# Designing a minibinder against an archaeal GINS protein

The target was a DNA replication complex GINS family protein from Nanoarchaeota, possibly a single domain of it.

Target sequence: MTNNLIEDLFSTLNFEKKQDIIKPKKLPENFFKKISEEIRKLKKQIEKSDPNSEETQKLKDNLNQIKILLREIMLIRLKKIIECIILQNKENIELIEEKDLEDEEKTIYKILNKAISVYIKDIIKNLLEGEYPNEDALLNILSDESIIKRKVKDKKIIIITAESLPKILAPGGKTYGPFHYNDIVILQNSIAEKLTKGKQSVAEEI

Starting design: MSEEEEVEELVRVIAEFLRRRRRRGGRSIRSRRVRRALRKLARIFPDSGVITIRISGDKVEVTAENPADEAEILAALAKLA

The predicted pose of the binder on its target:
């Protein structure tokens, strides 16, 4: 029910606004994902509705309110995550863990936690010791093989064995090619597997 | 190894692979050198999306989703020709 969802969002926002609560509240599983699904449902209802009716305007008002509340909740939680990361590294304590966050927050938490830890351990510490800061330590995060390797690991390197391949339209509107015999192509695993596997494969993995 | 040396090695390895492939009627040749070289290229240009490299004779063509990277990759490869 949309009113129950709006009440839940207000309750969550009011809890997060309490300044004596340093950690983001642990939310029910898939909380943000479920709200996004309700947003999608409301958008579909509005599309099917008479644009001039009072009911349609009510749906639009509810949709806008949900979007505002979700945005506010996520931004307050991000601020708390950053403050917790700083305090964890400053005091060598555990306040939050990745498992306590919503799925949508986990990647930014990992990136920020690593960057802030390196900043404290290498830049701040060196300055306090009267040494030159090692700014390359932060740049090394950007080239961290676990992060960059995952992006590269999701790609394959193939050689086109067919004489030619026309432009391929993939789901989502992304296009690949056209390709010619002996083209060397670096592309996503999912597309590479379609091209290299099957009865009449048109490419080989190198 | 400098970036220039890595690119030079990449072009040489790819050209040799394509020559061997042509001689053997198109069936695959073990290509760990080519794979290593191409992964280094992908690491230098991580945001380029799909990269296509075409070598025919002395000519090298590069296509990338980011046009700025396309020109940069081609310029790096052209220094070795």
């Amino acid at each position: 029910m949309t009113n129950n969802l709006i009440e839940d969002l207000f309750s969550t926002l009011n809890f997060e606004k309490k300044q004596d609560i340093i950690k983001p509240k642990k939310l029910p599983e898939n909380f943000f994902k479920k709200i996004s699904e309700e947003i999608r449902k409301l958008k579909k209802q509005i599309e099917k509705s008479d644009p001039n009716s009072e009911e349609t305007q009510k749906l639009k008002d509810n949709l806008n309110q949900i979007k505002i509340l979700l945005r506010e909740i996520m931004l307050i939680r991000l601020k708390k995550i950053i403050e917790c990361i700083i305090l964890q590294n400053k005091e060598n304590i555990e306040l939050i863990e990745e498992k306590d966050l919503e799925d949508e927050e986990k990647t930014i938490y990992k990136i920020l936690n690593k960057a802030i830890s390196v900043y404290i351990k290498d830049i701040i510490k060196n300055l306090l010791e009267g040494e030159y800061p090692n700014e390359d330590a932060l740049l090394n995060i950007l080239s961290d093989e676990s992060i960059i390797k995952r992006k590269v690991k999701d790609k394959k390197i193939i050689i086109i064995t067919a004489e030619s391949l026309p432009k391929i339209l993939a789901p989502g509107g992304k296009t690949y090619g056209p390709f010619h015999y002996n083209d060397i192509v670096i592309l996503q695993n999912s597309i590479a597997e379609k091209l290299t596997k099957g009865k009449q494969s048109v490419a080989e993995e190198i | 190894m400098s970036e220039e040396e890595e690119v030079e090695e990449l072009v040489r390895v790819i050209a040799e692979f394509l020559r061997r492939r042509r001689r053997r009627g198109g069936r695959s040749i073990r290509s760990r050198r080519v794979r290593r070289a191409l992964r280094k290229l992908a690491r230098i240009f991580p945001d380029s999306g799909v990269i296509t490299i075409r070598i025919s004779g002395d000519k090298v063509e590069v296509t990338a989703e980011n046009p700025a990277d396309e020109a940069e990759i081609l310029a790096a490869l052209a220094k070795l020709a």

The starting design was an 81-residue minibinder; all residues numbered above 81 here belong to the target. The binder's first strand lay along a target strand, with backbone hydrogen bonds from Ile51 to Ile186 and from Ile53 to Ile184. From the binder's helices, Arg21, Leu38 and Ala42 covered a hydrophobic patch formed by Ile157, Ile159, Ile184 and Ile186. Salt bridges included Arg43–Glu145, Asp47–Lys151, Arg54–Asp183 and Glu65–Lys174.

All structures and binding changes were predicted by computation, and none was confirmed by measurement.

## Round 1: p.Arg54Tyr

With p.Arg54Tyr, the design was predicted to bind worse. Arg54, on the binder's first strand, had rested against the target's His180 and Asp183 and formed a salt bridge with the latter. The variant could not be placed reliably, so its contacts were unknown, but losing the positive charge was a plausible cause.

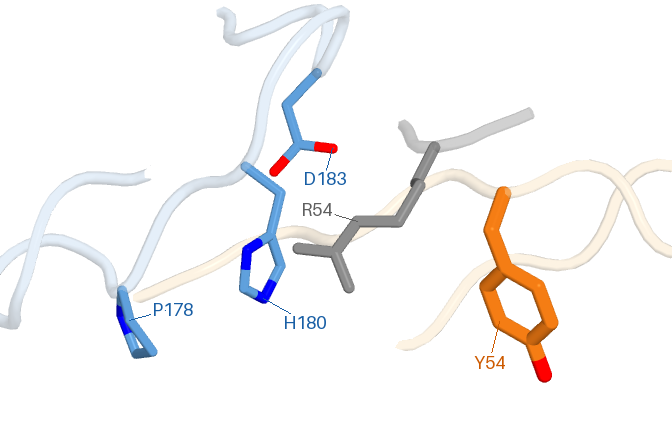
Close-up of p.Arg54Tyr laid onto the earlier design's pose, with the old side chain gray, the new one orange, and target Pro178, His180 and Asp183 blue. These views use one predicted model apiece and draw its polar contacts as dashes; some don't hold up in repeat predictions, and the text doesn't count them.

## Round 2: p.Arg30Pro/p.Ile53Phe

Predicted binding was greatly improved by p.Arg30Pro/p.Ile53Phe. In a binder loop, Arg30 had made no lasting contact, whereas Pro30 touched the target's Ile206. Phe53 preserved the backbone bond to Ile184. Elsewhere, Phe17 met Ile184, Arg21 leaned on Asn182, and Arg54 hydrogen-bonded to the Pro178 backbone. A stiffer loop or a better-filled binder core might have helped, but neither substitution was tested alone. Both were carried forward.

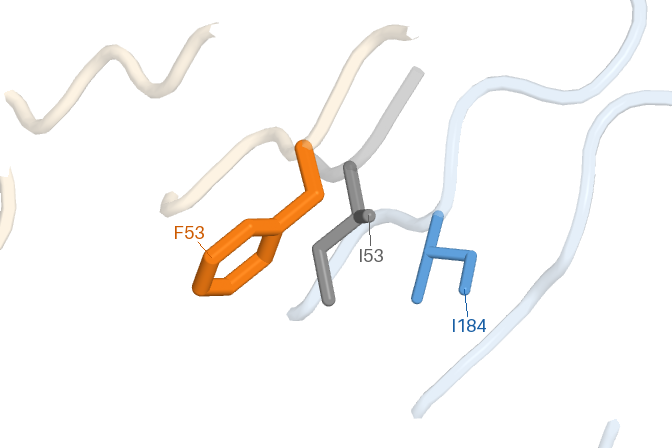
The p.Ile53Phe substitution beside target Ile184.

## Round 3: p.Pro30Trp

Predicted binding was essentially unchanged by p.Pro30Trp. The large indole ring kept the contact with the target's Ile206 and also reached Ile159 and Ile184. Touching more hydrophobic surface thus brought no evident gain, and Pro30 stayed.

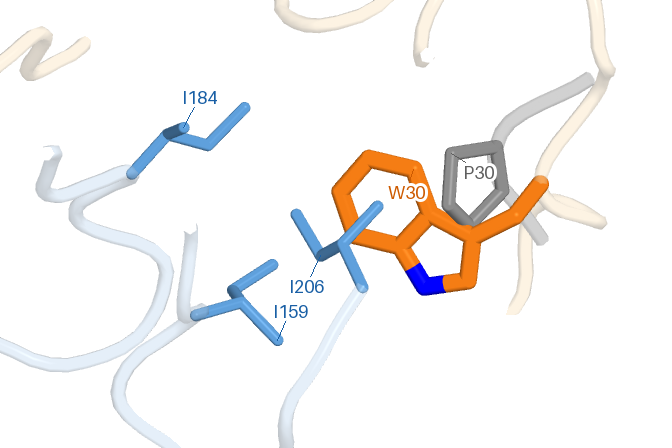
The p.Pro30Trp substitution with target Ile159, Ile184 and Ile206.

## Round 4: p.Phe17Thr

The p.Phe17Thr variant was predicted to bind worse than the best design so far. Phe17, in the binder's first helix, had covered the target's Ile184, which the small, polar threonine no longer reached. Arg21 also lost its Ile159 contact and Asn182 hydrogen bond. A new Arg27–Glu204 salt bridge apparently could not compensate.

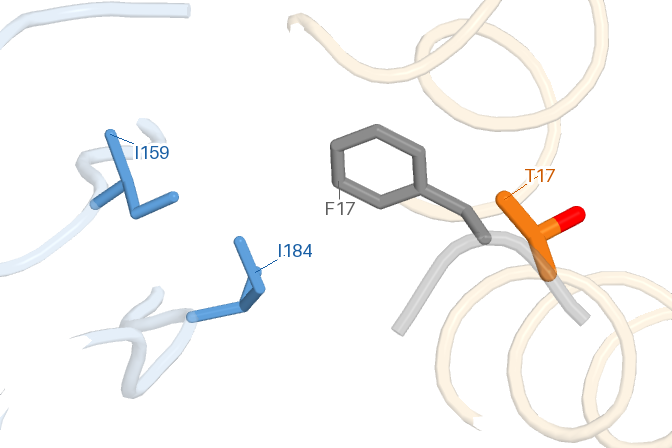
The p.Phe17Thr substitution near target Ile159 and Ile184.

## Round 5: p.Arg21His/p.Phe53Leu

Together, p.Arg21His/p.Phe53Leu reduced predicted binding. His21 retained arginine's contacts with the target's Ile159 and Asn182, including the hydrogen bond. Leu53 kept the backbone bond to Ile184 and added packing against it. These contacts did not explain the decline, and neither substitution could be singled out.

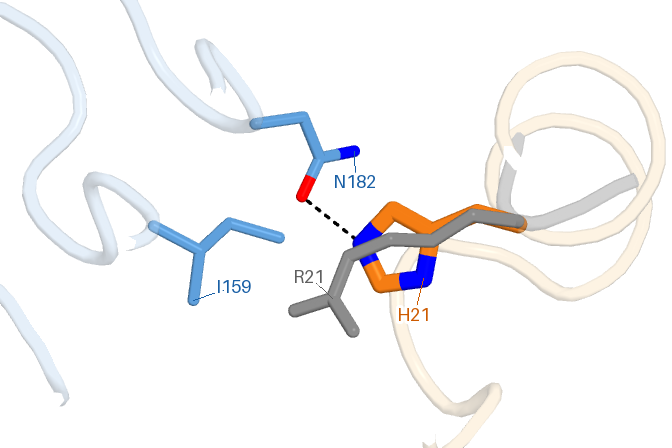
The p.Arg21His substitution with target Ile159 and Asn182.

## Round 6: p.Asp47Phe

The design carrying p.Asp47Phe was predicted to bind better. This binder loop position gave up its salt bridge with the target's Lys151 but still lay against that residue. The Arg43–Glu145 bridge, absent from the preceding design, returned, while the Ala42–Ile186 contact and Gly49–Lys155 hydrogen bond disappeared.

Lysine has a long hydrocarbon stem, and covering it with a ring may have been worth more than an exposed charge pair. Phe47 joined Pro30 and Phe53 in the best design so far.

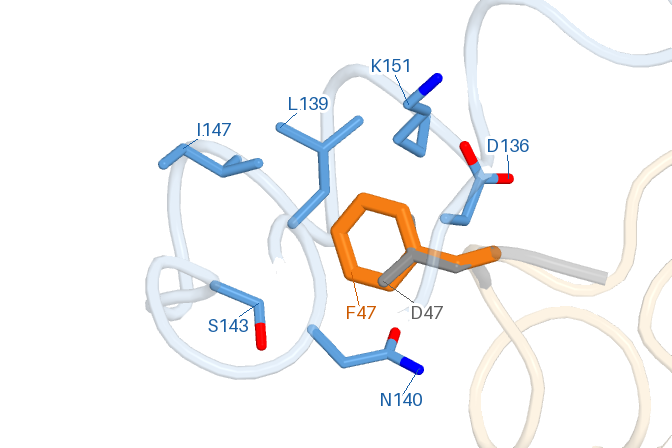
The p.Asp47Phe substitution, with the old binder laid onto the new pose, among target residues including Leu139, Ile147 and Lys151.

## Round 7: p.Asn66Arg

Predicted binding fell sharply with p.Asn66Arg. Neither side chain at this binder loop position made a consistent target contact. Phe53 gained packing against Ile184 and the Arg43–Glu145 bridge was lost, but these indirect changes did not readily explain so large a drop.

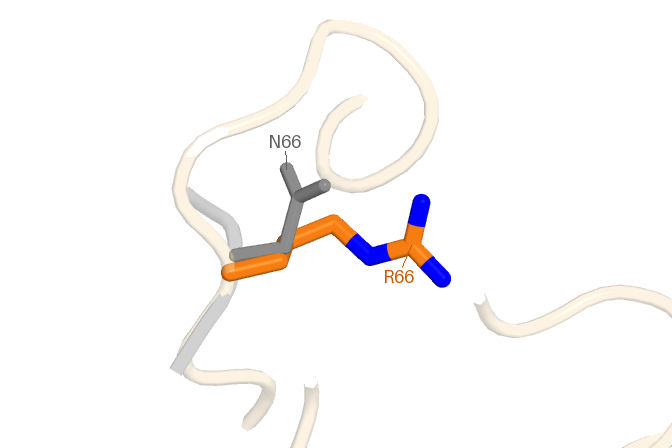
The p.Asn66Arg substitution, with the old binder laid onto the new pose and no target residue close enough to draw.

## Round 8: p.Val50Phe

With p.Val50Phe, predicted binding was reduced. Val50, just before the binder's first strand, had nestled against the target's Tyr176 and Leu187; phenylalanine kept only Tyr176. The binder shifted, gaining Ala42–Ile186 and Thr52–Val185 contacts but losing the Phe47–Lys151 contact and a hydrogen bond from the Pro46 backbone to Lys155. The ring was probably too bulky for valine's place.

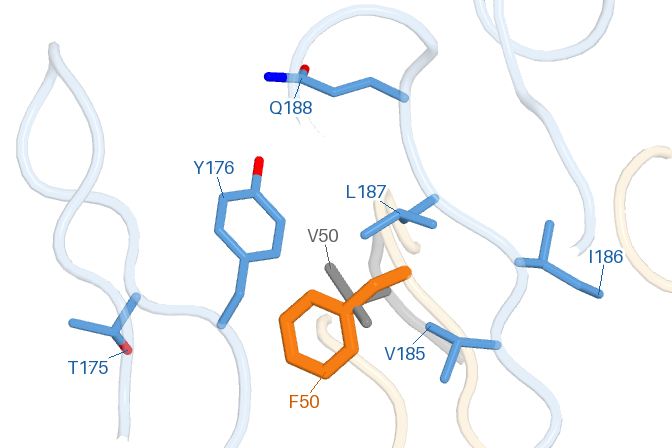
The p.Val50Phe substitution among target residues including Tyr176 and Leu187.

## Round 9: p.Gly49Asn/p.Val50Phe

The pair p.Gly49Asn/p.Val50Phe was predicted to bind worse than the best design so far. Gly49 had only grazed the target's Lys155 and Ile186, whereas Asn49 lay against Gln188 and formed a backbone hydrogen bond with it. Phe50 again missed Leu187, and the added contacts did not rescue the design.

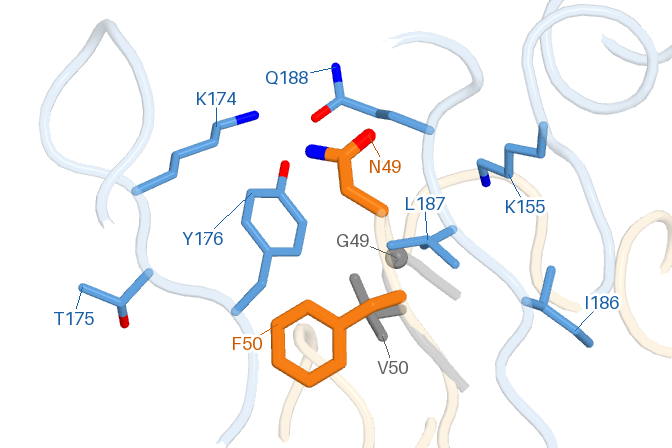
The p.Gly49Asn/p.Val50Phe substitutions near target Tyr176, Leu187 and Gln188.

## Round 10: p.Leu10Ala/p.Val50Phe

A large reduction in predicted binding followed p.Leu10Ala/p.Val50Phe. Phe50 touched the target's Tyr176 and Phe179 but not Leu187, Phe47 moved from Lys151 to Lys155 and Ile186, and the Arg43–Glu145 bridge broke. Position 10, in the binder's first helix, stayed off the interface. Since Phe50 alone had cost less, removing Leu10 probably added to the loss, perhaps by loosening the binder's core.

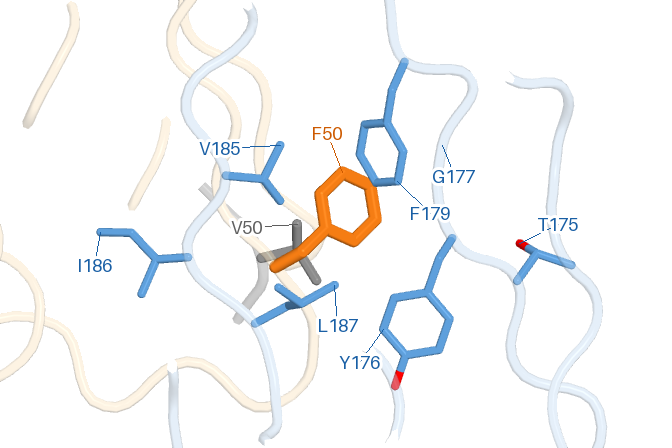
The p.Val50Phe substitution near target Tyr176, Phe179 and Leu187.

## Round 11: p.Leu18His

The p.Leu18His variant was predicted to bind far worse. Leu18, in the binder's first helix, had sat against the target's Ile184, while histidine met Asn182 instead. Arg43 lost both Glu145 and Val152, and Pro46 lost its bond to Lys155. A polar ring seemed a poor replacement for leucine on this hydrophobic patch.

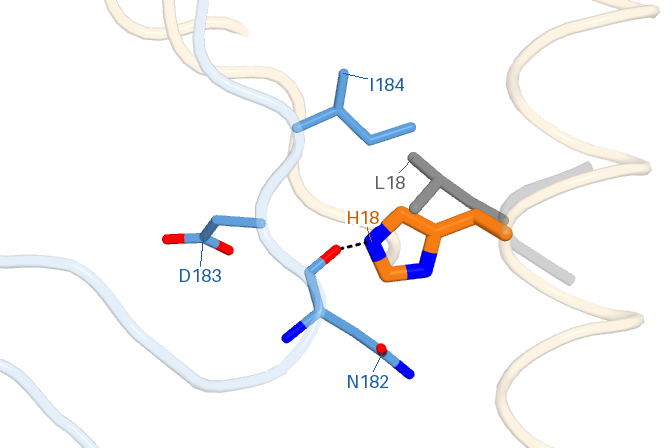
The p.Leu18His substitution, with the old binder laid onto the new pose, beside target Asn182, Asp183 and Ile184.

## Round 12: p.Arg39Trp/p.Glu65Tyr

Predicted binding was strongly reduced by p.Arg39Trp/p.Glu65Tyr. In the binder's second helix, Arg39 had merely brushed the target's Ile157; tryptophan pressed against Ile148, Lys149, Val152 and Ile157. In a binder loop, Tyr65 gave up the Lys174 salt bridge and only skimmed Thr175, Gly177 and Phe179. The binder changed position, and the added bulk, the lost charge pair or both could have been responsible.

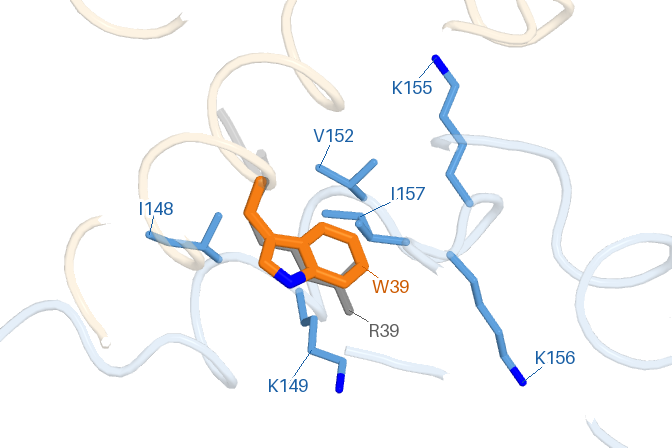
The p.Arg39Trp substitution, with the old binder laid onto the new pose, near target Ile148, Lys149, Val152 and Ile157.

## Round 13: p.Thr63Arg

After p.Thr63Arg, predicted binding was about the same. This position on the binder's second strand did not engage the target with either side chain, which probably explained its tolerance. Thr63 was retained.

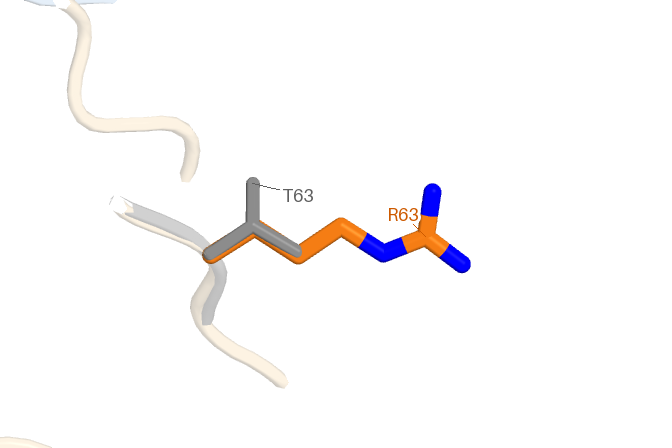
The p.Thr63Arg substitution, with no target residue close enough to draw.

## Round 14: p.Gly49Asn/p.Thr63Arg

The combination p.Gly49Asn/p.Thr63Arg was predicted to bind worse. Asn49 touched the target's Gln188, this time without the backbone bond, and Arg63 remained off the interface. Because Arg63 alone had been neutral, Asn49 was the likelier cause. The binder's loop may have needed a backbone shape that glycine adopts more easily.

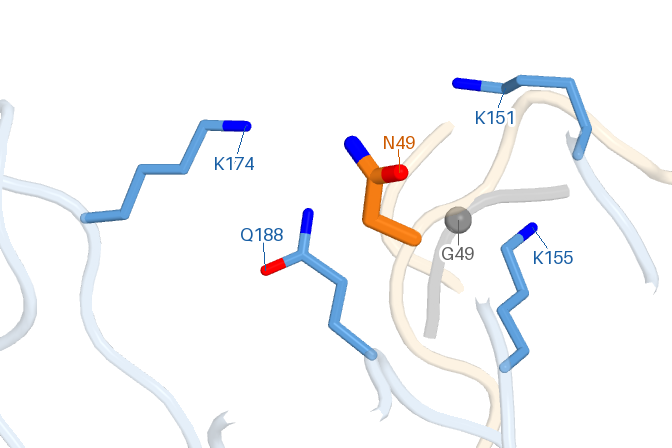
The p.Gly49Asn substitution with target Lys151, Lys155, Lys174 and Gln188.

## Round 15: p.Val34Asp

Introducing p.Val34Asp reduced predicted binding. Neither residue at this site in the binder's second helix held a target contact, yet the binder moved. New contacts such as Ile14–Ile184 appeared, while Pro30–Ile206, Leu38–Ile184 and Arg43–Glu145 were lost. A charge in place of valine may have disturbed how the helix packed within the binder.

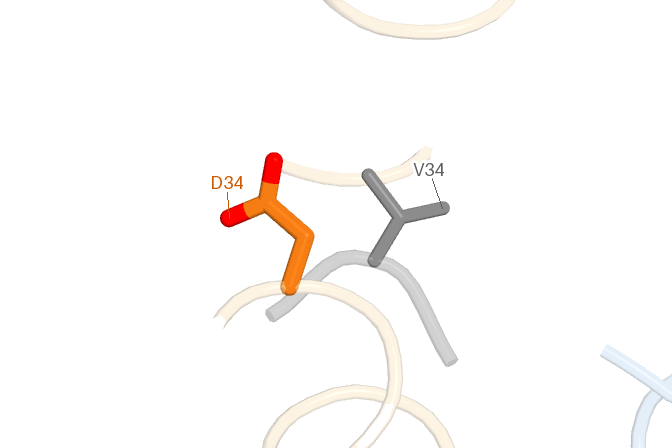
The p.Val34Asp substitution, with the old binder laid onto the new pose and no target residue close enough to draw.

## Round 16: p.Phe47Leu/p.Ile51Val

With p.Phe47Leu/p.Ile51Val, the design was predicted to bind much worse. Leu47 left the target's Lys151 for Ile186 and a backbone hydrogen bond to Lys155. Val51 kept its strand pairing with Ile186 but no longer packed against it. The Arg43–Glu145 and Pro46–Lys155 links also disappeared. Both side chains had shrunk, which may have loosened the fit, though their effects could not be separated.

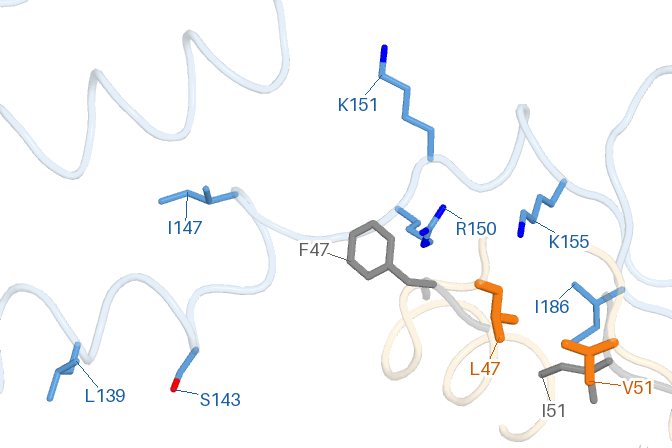
The p.Phe47Leu/p.Ile51Val substitutions among target residues including Lys151, Lys155 and Ile186.

## Round 17: p.Glu9Ser

The p.Glu9Ser substitution left predicted binding essentially unchanged. Position 9, in the binder's first helix, had no regular target partner before or after. A hydrogen bond from the Gly49 backbone to Lys155 reappeared without evident benefit, and Glu9 stayed.

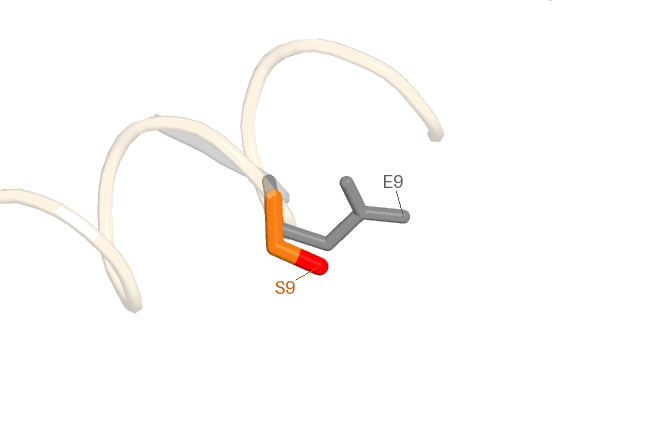
The p.Glu9Ser substitution, with no target residue close enough to draw.

## The final design

The overall best was the round 6 design, carrying p.Arg30Pro/p.Asp47Phe/p.Ile53Phe. It was predicted to bind far better than the starting design, and its interface was modelled with confidence.

Final sequence: MSEEEEVEELVRVIAEFLRRRRRRGGRSIPSRRVRRALRKLARIFPFSGVITFRISGDKVEVTAENPADEAEILAALAKLA

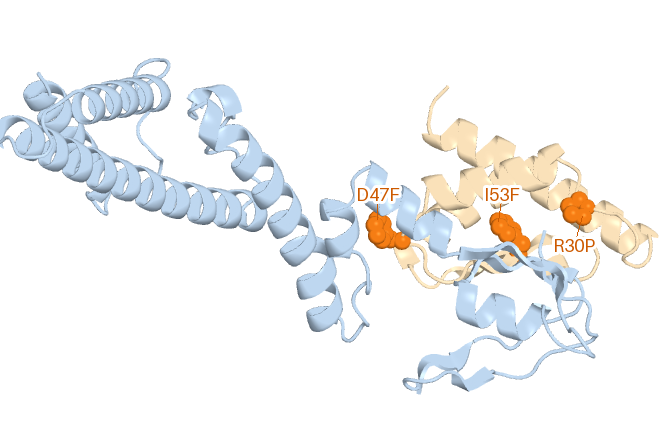
The whole final complex, with the target pale blue, the binder pale orange and the side chains that differ from the start as orange spheres.

## What this target wants from a binder

The predictions favored a binder strand paired with the target's Ile184 and Ile186, surrounded by hydrophobic side chains. Binder Phe17 and Leu18 covered Ile184, and polar replacements at either position reduced predicted binding. Leu38 and Ile51 extended that cover, while Pro30 and Phe53 were favored as a pair, with tryptophan also tolerated at position 30.

In the loop before the strand, the predictions preferred phenylalanine at 47 against the target's Lys151, probably glycine at 49, and a compact valine at 50 against Tyr176 and Leu187. At the polar rim, they supported keeping Arg54 opposite Asp183. The Arg43–Glu145 and Glu65–Lys174 bridges were also present in the best design, though their separate value was not established.

The predictions argued against extra bulk at binder position 50, and against changing Val34, Asn66 and probably Leu10 merely because they lay off the interface. They also gave no reason to add contacts for their own sake, since several variants gained new ones without any improvement in predicted binding.